# Mutating a minibinder against an N-acetyltransferase domain-containing protein

The target is an N-acetyltransferase domain-containing protein.

Target sequence: MPDCEISFNLSRIDFRSTSDLLMASYWGSGRSDETHRRAFANSLCAGAYIGGKQVGFGRAITDRTVFAYLADIIVWPEHRGRGIGTRLVQALIDHPDCKTVTHWSLATNDAHSVYEKLGFKPSTDGRYMRLDRIAPAE

Starting minibinder sequence: MKKTLRERLKELREKIRDVVEQYYPDDEKLVDILEEILKGDFYEDEDDDIVSKKDDFTAIFTERNTLIIIYKDGDITIFILN

Folding the sequences together gives this model.
């Protein structure tokens, strides 16, 4: 398996490819490029690179001190099945700015076993609540 | 069976050399940084991380086989070396 470089320099992110792939995902359909530009600018963003070419993306929404929420972990289709998503998550968790963060969370429809291998456990105690809103019209 | 610093450095250098071969010559800037790490002096810190401080970056290698490169401008590159 080739080693991949994980970089947190947002300027290296191929925005066009990353935004298109996220909008094709089950969770990102209906988003716009503007949504992604704002979301990425307010997140700790990671790119995965093989031979200098981007093969994956992930981000953490975090205060870098107490809490982090993993979002938009996605791997280019031709590179899936090689553990790149796991490496993105591990690199986000291991980021030196996040050393004090003890609470890492996410939501997933279909990758439970991947995250369980990284030490995540499903929450079953009902403590997490959610509010769904319709975005304001312009 | 805790590995000595010399044993850990041997493993680190082997893993970095493999990465250099993967990226040479396509990413000369990254290769130059990795080659400089290979030449570096290292010490173990209080967390058992292997550290080398350079003028342009700091390299940290953890017990989980994570190589963290922190550049002077605040950029960070990470390799999960397994």
């Amino acid at each position: 398996m080739p080693d991949c470089e994980i970089s947190f320099n947002l300027s290296r992110i191929d925005f066009r490819s990353t935004s298109d792939l996220l909008m094709a995902s089950y969770w990102g359909s209906g988003r716009s490029d503007e949504t992604h530009r704002r979301a990425f600018a307010n997140s700790l963003c990671a790119g995965a690179y093989i031979g200098g070419k981007q093969v994956g993306f992930g981000r953490a929404i975090t205060d870098r001190t107490v809490f982090a929420y993993l979002a938009d972990i996605i791997v280019w289709p031709e590179h899936r099945g090689r553990g790149i998503g796991t490496r993105l998550v591990q690199a986000l968790i291991d980021h030196p700015d996040c050393k004090t963060v003890t609470h890492w969370s996410l939501a997933t429809n279909d990758a439970h076993s991947v995250y369980e291998k990284l030490g995540f456990k499903p929450s079953t105690d009902g403590r997490y609540m959610r509010l769904d809103r319709i975005a304001p019209a312009e | 069976m805790k590995k000595t610093l010399r044993e850990r450095l041997k493993e680190l250098r082997e893993k970095i050399r493999d990465v250099v071969e993967q990226y040479y010559p396509d990413d000369e800037k990254l290769v130059d940084i990795l080659e400089e790490i290979l030449k570096g002096d290292f010490y173990e810190d209080e967390d058992d991380d292997i550290v080398s401080k350079k003028d342009d970056f700091t390299a940290i290698f953890t017990e989980r086989n994570t190589l963290i490169i922190i550049y002077k401008d605040g950029d960070i590159t990470i390799f999960i070396l397994n």

All structures and binding outcomes described here are computed predictions rather than measurements.

## V19->I + I76->V

The first mutant scores above the starting design and becomes the running best. Binder residue 19, in helix 1, still touches target D3. In strand 5, V76 keeps the backbone hydrogen bond to target F8 and lies against F8, H95 and P96, so a smaller branched side chain appears sufficient. These unchanged contacts do not explain the gain.

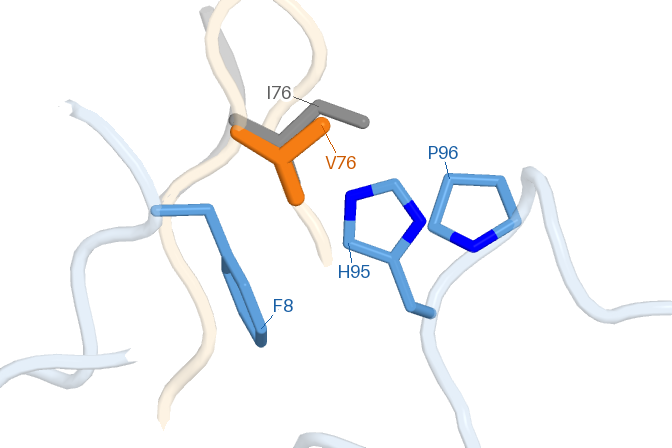
I76->V, with the old side chain in gray, the new one in orange, and target F8, H95 and P96 in blue. Only one of the repeated predictions is pictured each time, with dashes for its possible hydrogen bonds; a bond that most other predictions lack is treated as absent in the text.

## L5->F + I80->V

Predicted binding is improved, and both mutations are kept. Binder position 5, in helix 1, has no lasting target contact with either side chain. V80, in strand 5, stays against target R87 and Q90 but no longer reaches A91. Valine may fit more comfortably beside this target helix, although its effect cannot be separated from that of L5->F.

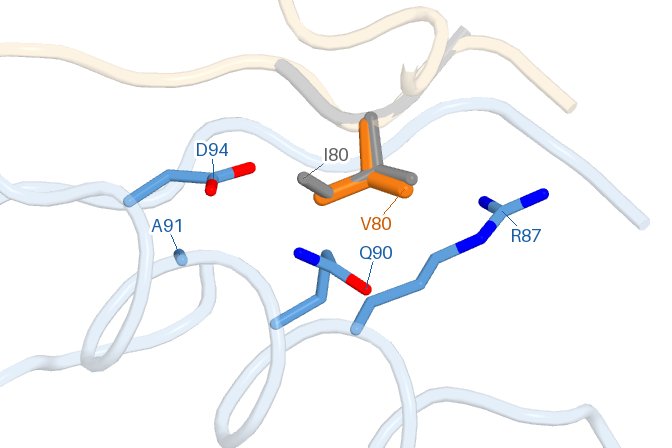
I80->V beside target R87, Q90, A91 and D94.

## R64->K + L81->W

This mutant scores far below the running best. In the binder's loops, K64 preserves the salt bridge to target D94, and W81 turns a glancing contact with target D3 into packing and a hydrogen bond. However, binder T66 loses its hold on D94, and binder D47 its salt bridge to target K99. Those losses may outweigh the new contact.

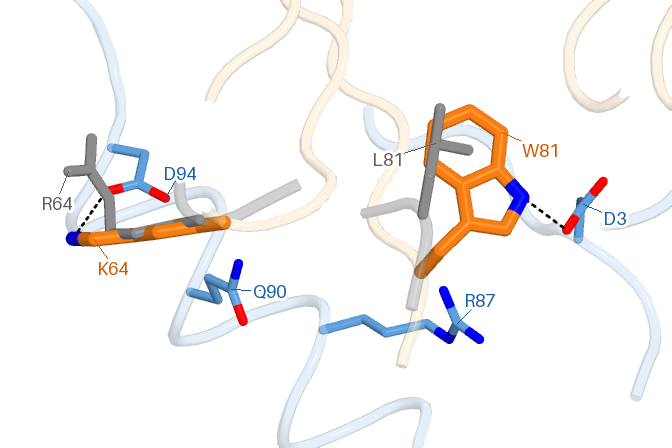
R64->K and L81->W with target D3, R87, Q90 and D94.

## N65->G + T66->S

The pair is predicted to be beneficial and is carried forward. In binder strand 4, S66 retains threonine's hydrogen bond and packing with target D94 and adds a hydrogen bond to Q90, which G65 only grazes. Binder R64 also gains a backbone hydrogen bond to Q90. The smaller residues plausibly let this segment settle against the target helix.

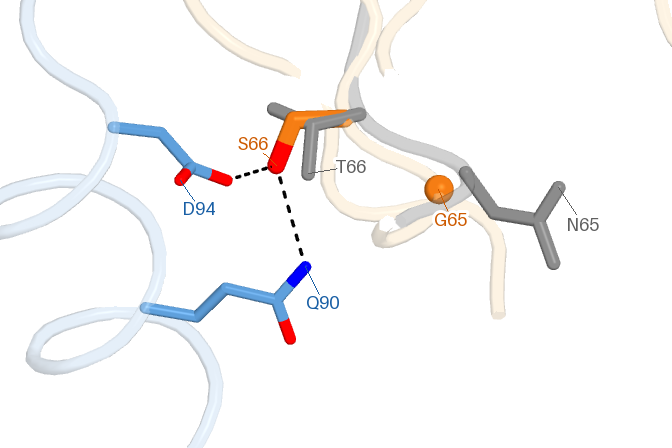
N65->G and T66->S near target Q90 and D94.

## Q22->K + T62->R + S66->N + I68->V

The result is a much poorer predicted binder. Binder R62, in strand 3, gains a salt bridge to target D94, but N66 and V68 in strand 4 stop packing against that residue, and N66 lacks the hydrogen bond to target Q90. In binder helix 1, K22 loses glutamine's hydrogen bond to the target D3 backbone. An added charge pair apparently cannot offset the looser fit.

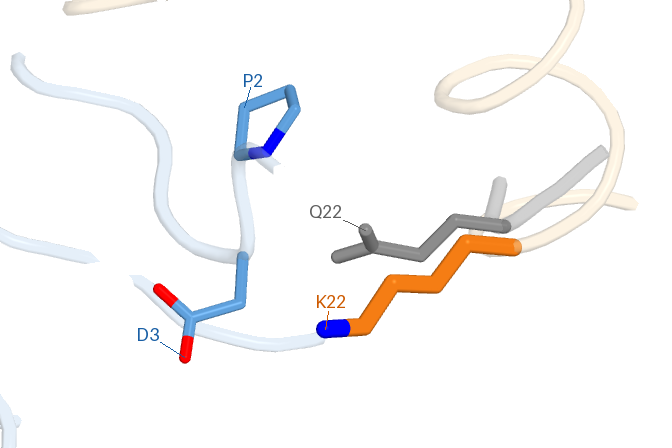
Q22->K beside target P2 and D3.

## D47->N + V76->L + V80->I + N82->Q

Predicted binding is sharply reduced. Neutralizing binder loop residue D47 removes its salt bridge to target K99, while binder positions 82 and 66 lose their hydrogen bonds to target Q90. Binder L76 keeps valine's packing partners, and I80 regains target A91. The lost polar contacts are a plausible cause, though the added bulk may also matter.

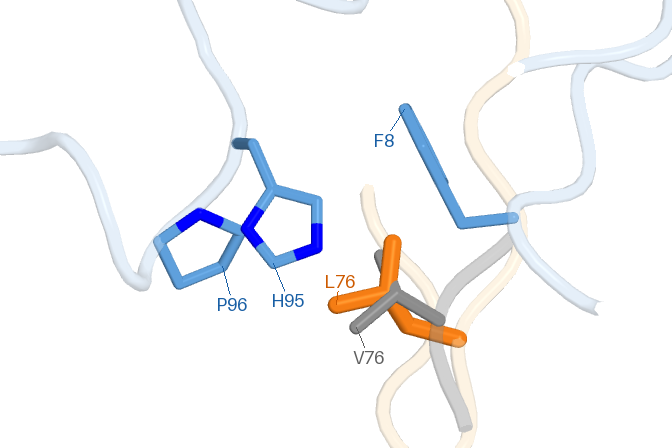
V76->L with target F8, H95 and P96.

## S66->E + F79->L

This combination is predicted to be strongly deleterious. The mutant cannot be placed reliably on the target, so only the earlier contacts offer clues. Binder S66 hydrogen-bonds to target Q90 and D94, and a glutamate there would probably repel the aspartate. Leucine at binder position 79 also removes the ring that covers target C4 and E5.

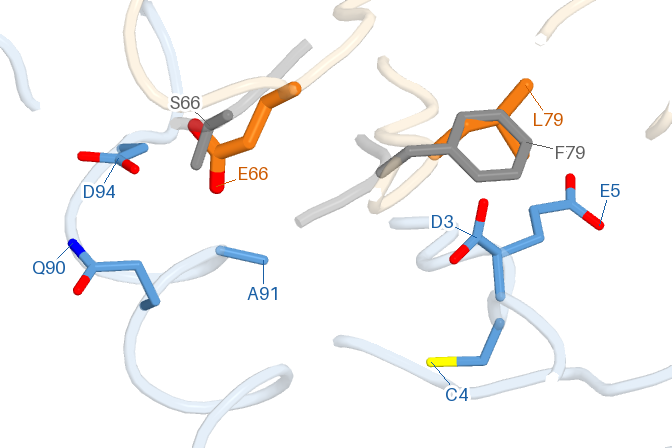
S66->E and F79->L with target C4, E5, Q90 and D94.

## M1->H + R6->E + Q22->F + I33->V

The mutant is predicted to bind better and becomes the running best. Among these binder positions, only 22 touches the target consistently. F22 gives up glutamine's hydrogen bond to target D3 but keeps P2 and reaches the hydrophobic I50. Its neighbor Y23 gains packing and a hydrogen bond to the backbone of target G51. Aromatic packing is a likely contributor, though the other mutations could act through the fold.

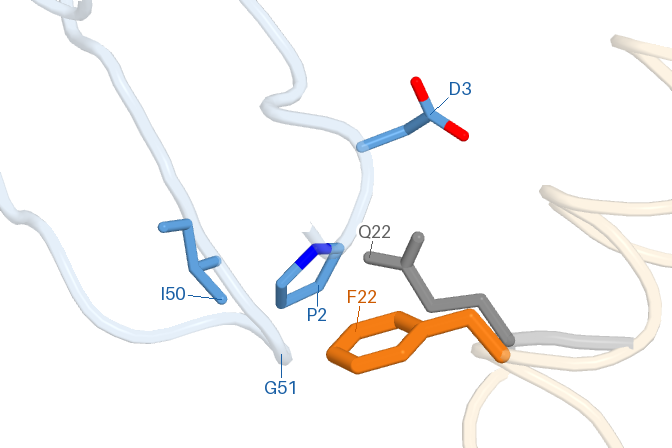
Q22->F among target P2, D3, I50 and G51.

## I19->V + F22->L + V76->M + V80->I

Together these score far below the running best. Binder L22 no longer reaches target I50, and binder Y23 releases target G51. In strand 5, M76 keeps its packing partners but loses the backbone hydrogen bond to target F8. New contacts, including a backbone hydrogen bond from binder I80 to target M1, apparently do not compensate.

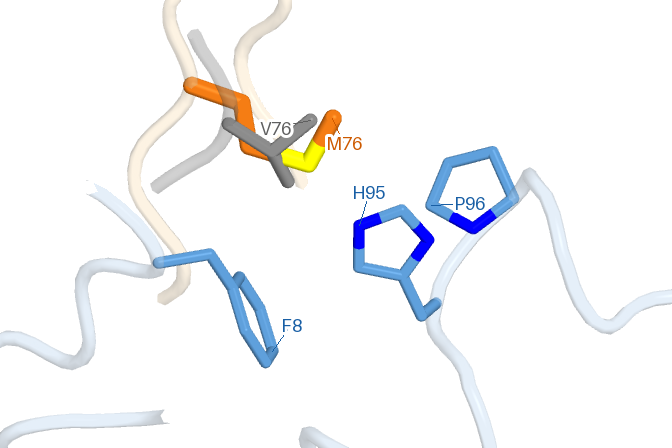
V76->M beside target F8, H95 and P96.

## T77->Y + F79->W

This mutant is predicted to bind much worse. In binder strand 5, Y77 adds contact with target S7, while W79 keeps target E5 but loses C4. Binder helix 1 also loses contacts with target D3, I50 and G51, suggesting that larger rings on the strand disturb the seating of the helix.

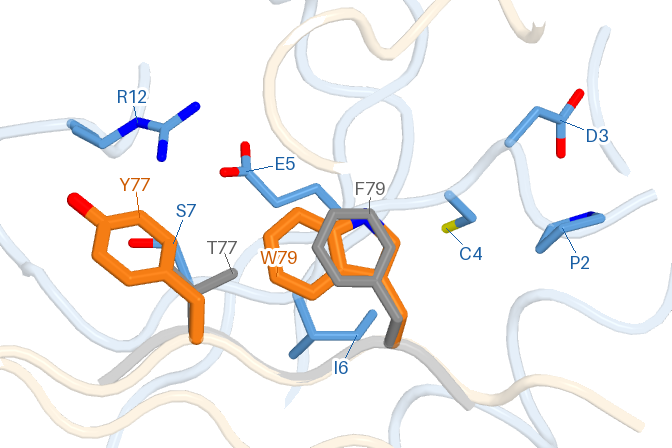
T77->Y and F79->W along target C4, E5, I6 and S7.

## S66->T + I78->N

Predicted binding is greatly reduced. Binder T66 makes the same contacts as serine, which directs suspicion toward position 78 in strand 5. N78 preserves the backbone hydrogen bond to target I6 but loses contact with F8 and D94. A polar amide is probably a poor substitute for isoleucine beside the target's phenyl ring.

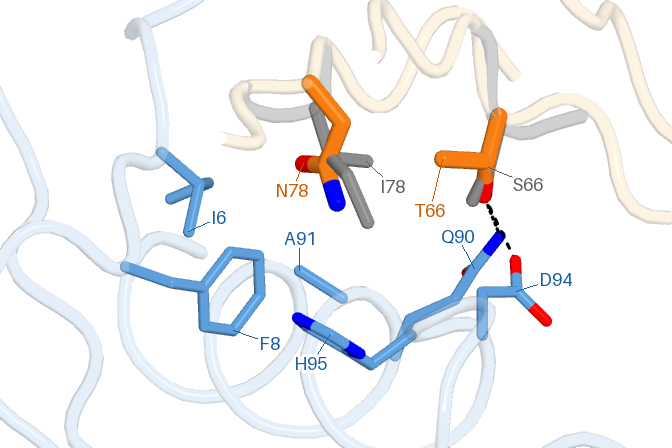
I78->N and S66->T with target I6, F8, Q90, A91 and D94.

## R64->I + D75->E

The pair gives a far poorer predicted binder. Binder E75 reaches target N9 and hydrogen-bonds to it, but I64 loses both the salt bridge to target D94 and the backbone hydrogen bond to Q90. Binder F22 and Y23 also lose target I50 and G51. The gain at N9 seems too small to balance these losses.

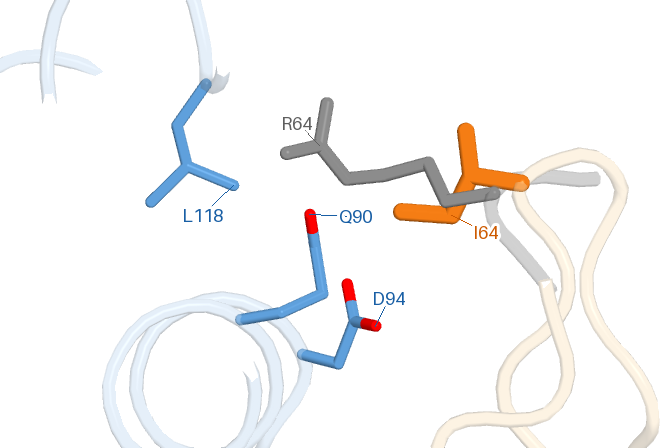
R64->I near target Q90, D94 and L118.

## D18->N + R64->H + V76->A + V80->M

These mutations are predicted to be highly deleterious, and no dependable bound arrangement emerges. Judging from the running best, a mostly neutral histidine at binder position 64 would weaken the pairing with target D94, and alanine at 76 would cover less of target F8, H95 and P96. Neither inference can be checked against new contacts.

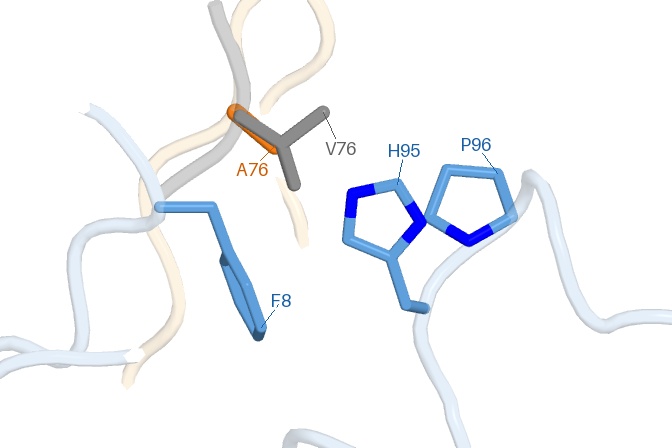
V76->A, laid onto the earlier design's pose, with target F8, H95 and P96.

## Y23->N + I68->H + F79->Y + V80->Q

The mutant scores far below the running best, and its position on the target is uncertain. Each mutation makes a packing residue more polar: in the running best, binder Y23 meets target G51, I68 meets D94 and P96, F79 meets C4 and E5, and V80 meets R87 and Q90. Burying polar groups without suitable partners is costly, which may account for the result.

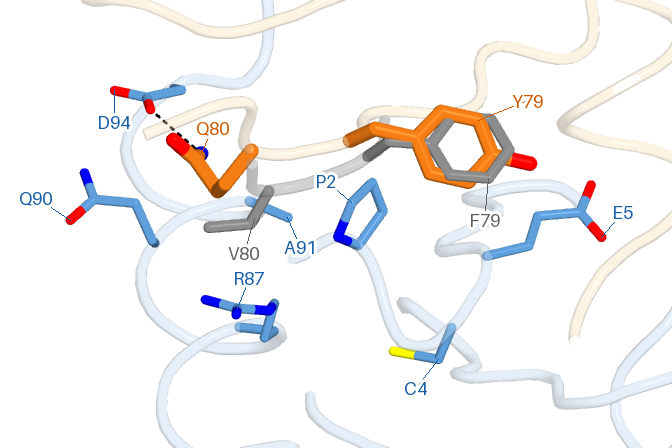
V80->Q and F79->Y with target C4, E5, R87 and Q90.

## F22->L + R64->L + I68->L + F79->T

Predicted binding is severely reduced, with no trustworthy model of the complex. Leucine at binder position 64 cannot form a salt bridge to target D94. The binder also loses the rings of F22 and F79, which rest against target P2 and I50, and C4 and E5, respectively. Both charge pairing and packing probably suffer.

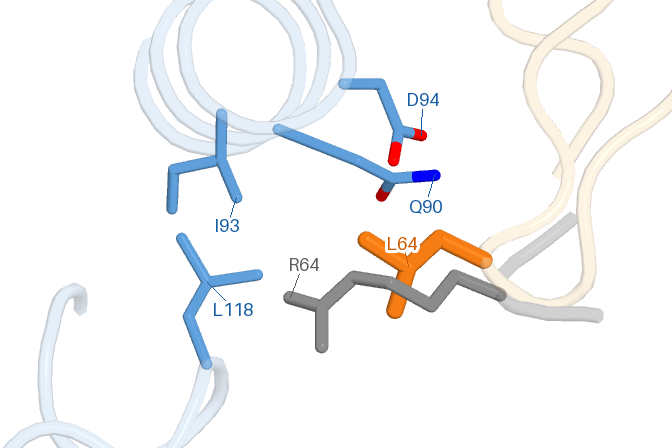
R64->L beside target Q90, I93, D94 and L118.

## I19->F + I78->V

This mutant is predicted to bind worse. Binder V78 keeps the backbone hydrogen bond to target I6 and contact with F8 and A91, but loses D94. Binder residue 19 moves from target D3 to P2, and the whole binder shifts, with its F22 leaving target P2 and I50. The bulkier F19 may be displacing its helix neighbor.

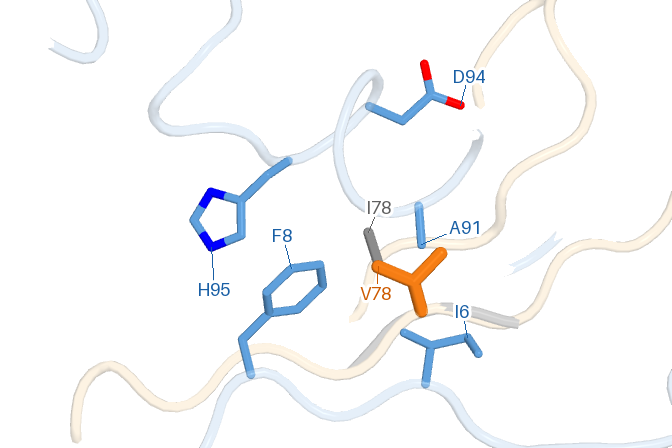
I78->V with target I6, F8, A91 and D94.

## K15->N + P25->G + D26->V + D73->N

The combination is a better predicted binder and becomes the running best. Binder loop residue V26 now rests against target G51, where aspartate made no lasting contact. Binder G25 and N73 have no steady partners on the target, and N15 only brushes target P2. Helix 1 adjusts, bringing I19 to target P2, and F22 and Y23 against D3. A more flexible, less charged loop may help, although no mutation is tested alone.

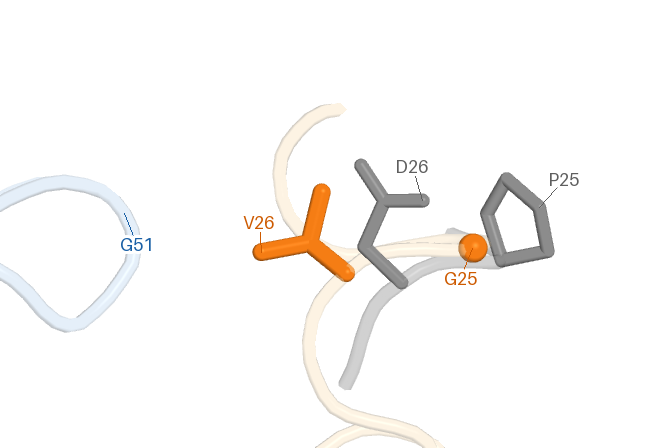
D26->V and P25->G near target G51.

## V80->L + N82->K

The pair scores below the running best. Binder L80 retains valine's contacts with target R87 and Q90, whereas K82 loses asparagine's faint contact with them. Binder R64 and S66 both lose their hydrogen bonds to Q90, so the mutations may unsettle the neighboring polar network.

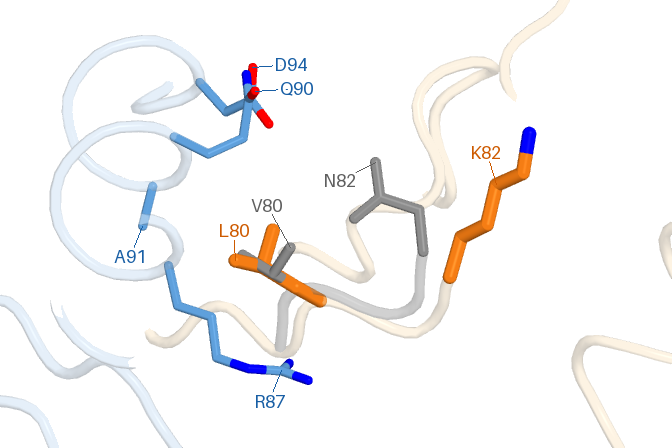
V80->L and N82->K with target R87, Q90, A91 and D94.

## F22->K + D47->A + D75->K + I78->M

This set is predicted to be strongly deleterious, and the binder finds no reliable placement. Binder A47 cannot pair with target K99, K22 replaces the ring beside target I50 with a charge, and M78 puts a flexible chain where isoleucine meets target F8 and A91. Any of these could contribute.

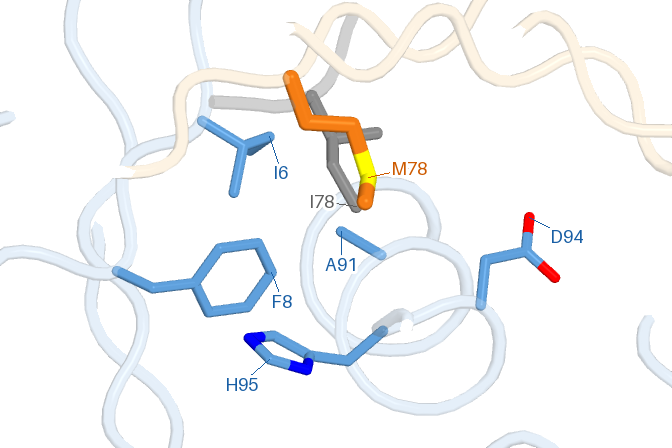
I78->M among target I6, F8, A91, D94 and H95.

## The resulting design and what the target favors

The best design overall is the one produced by K15->N + P25->G + D26->V + D73->N. It also carries V19->I + I76->V, L5->F + I80->V, N65->G + T66->S, and M1->H + R6->E + Q22->F + I33->V. It scores far above the starting design, and its interface is predicted with confidence.

Final sequence: HKKTFEERLKELRENIRDIVEFYYGVDEKLVDVLEEILKGDFYEDEDDDIVSKKDDFTAIFTERGSLIIIYKNGDVTIFVLN

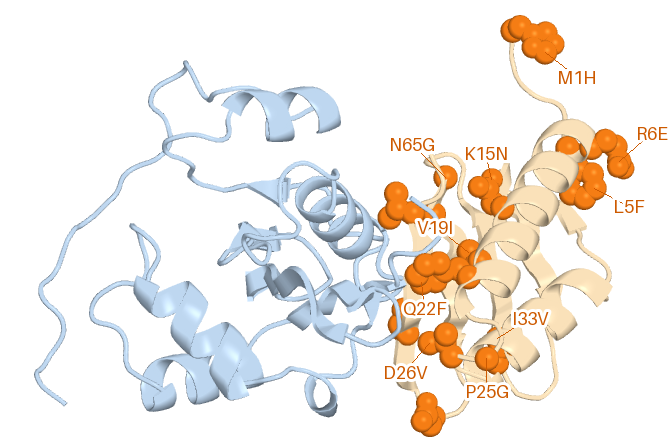
The final complex, with the target in pale blue, the binder in pale orange, and side chains that differ from the start as orange spheres.

Because every mutant combines mutations, preferences at single positions remain inferences. The predictions favor an interface built on binder strand 5, whose V76 and I78 make backbone hydrogen bonds to target F8 and I6. Branched hydrophobic side chains suit this surface: valine at 76 and 80, isoleucine at 78, and I68 and I70 against target P96. Binder T77 and F79 cover target E5, with F79 also reaching C4.

Beside target Q90 and D94, the predictions favor arginine at binder position 64 and a small hydroxyl side chain at 66, best seen as serine following G65. An acidic residue at binder position 47 complements target K99. Around target P2, D3, I50 and G51, they favor the binder's aliphatic I19 and V26 and aromatic F22 and Y23.

The predictions disfavor combinations that enlarge the strand 5 side chains, put polar groups at hydrophobic packing positions, remove the salt bridges of binder R64 or D47, or place a negative charge beside target D94. A new contact is not enough to improve predicted binding when these established ones are disrupted to make it.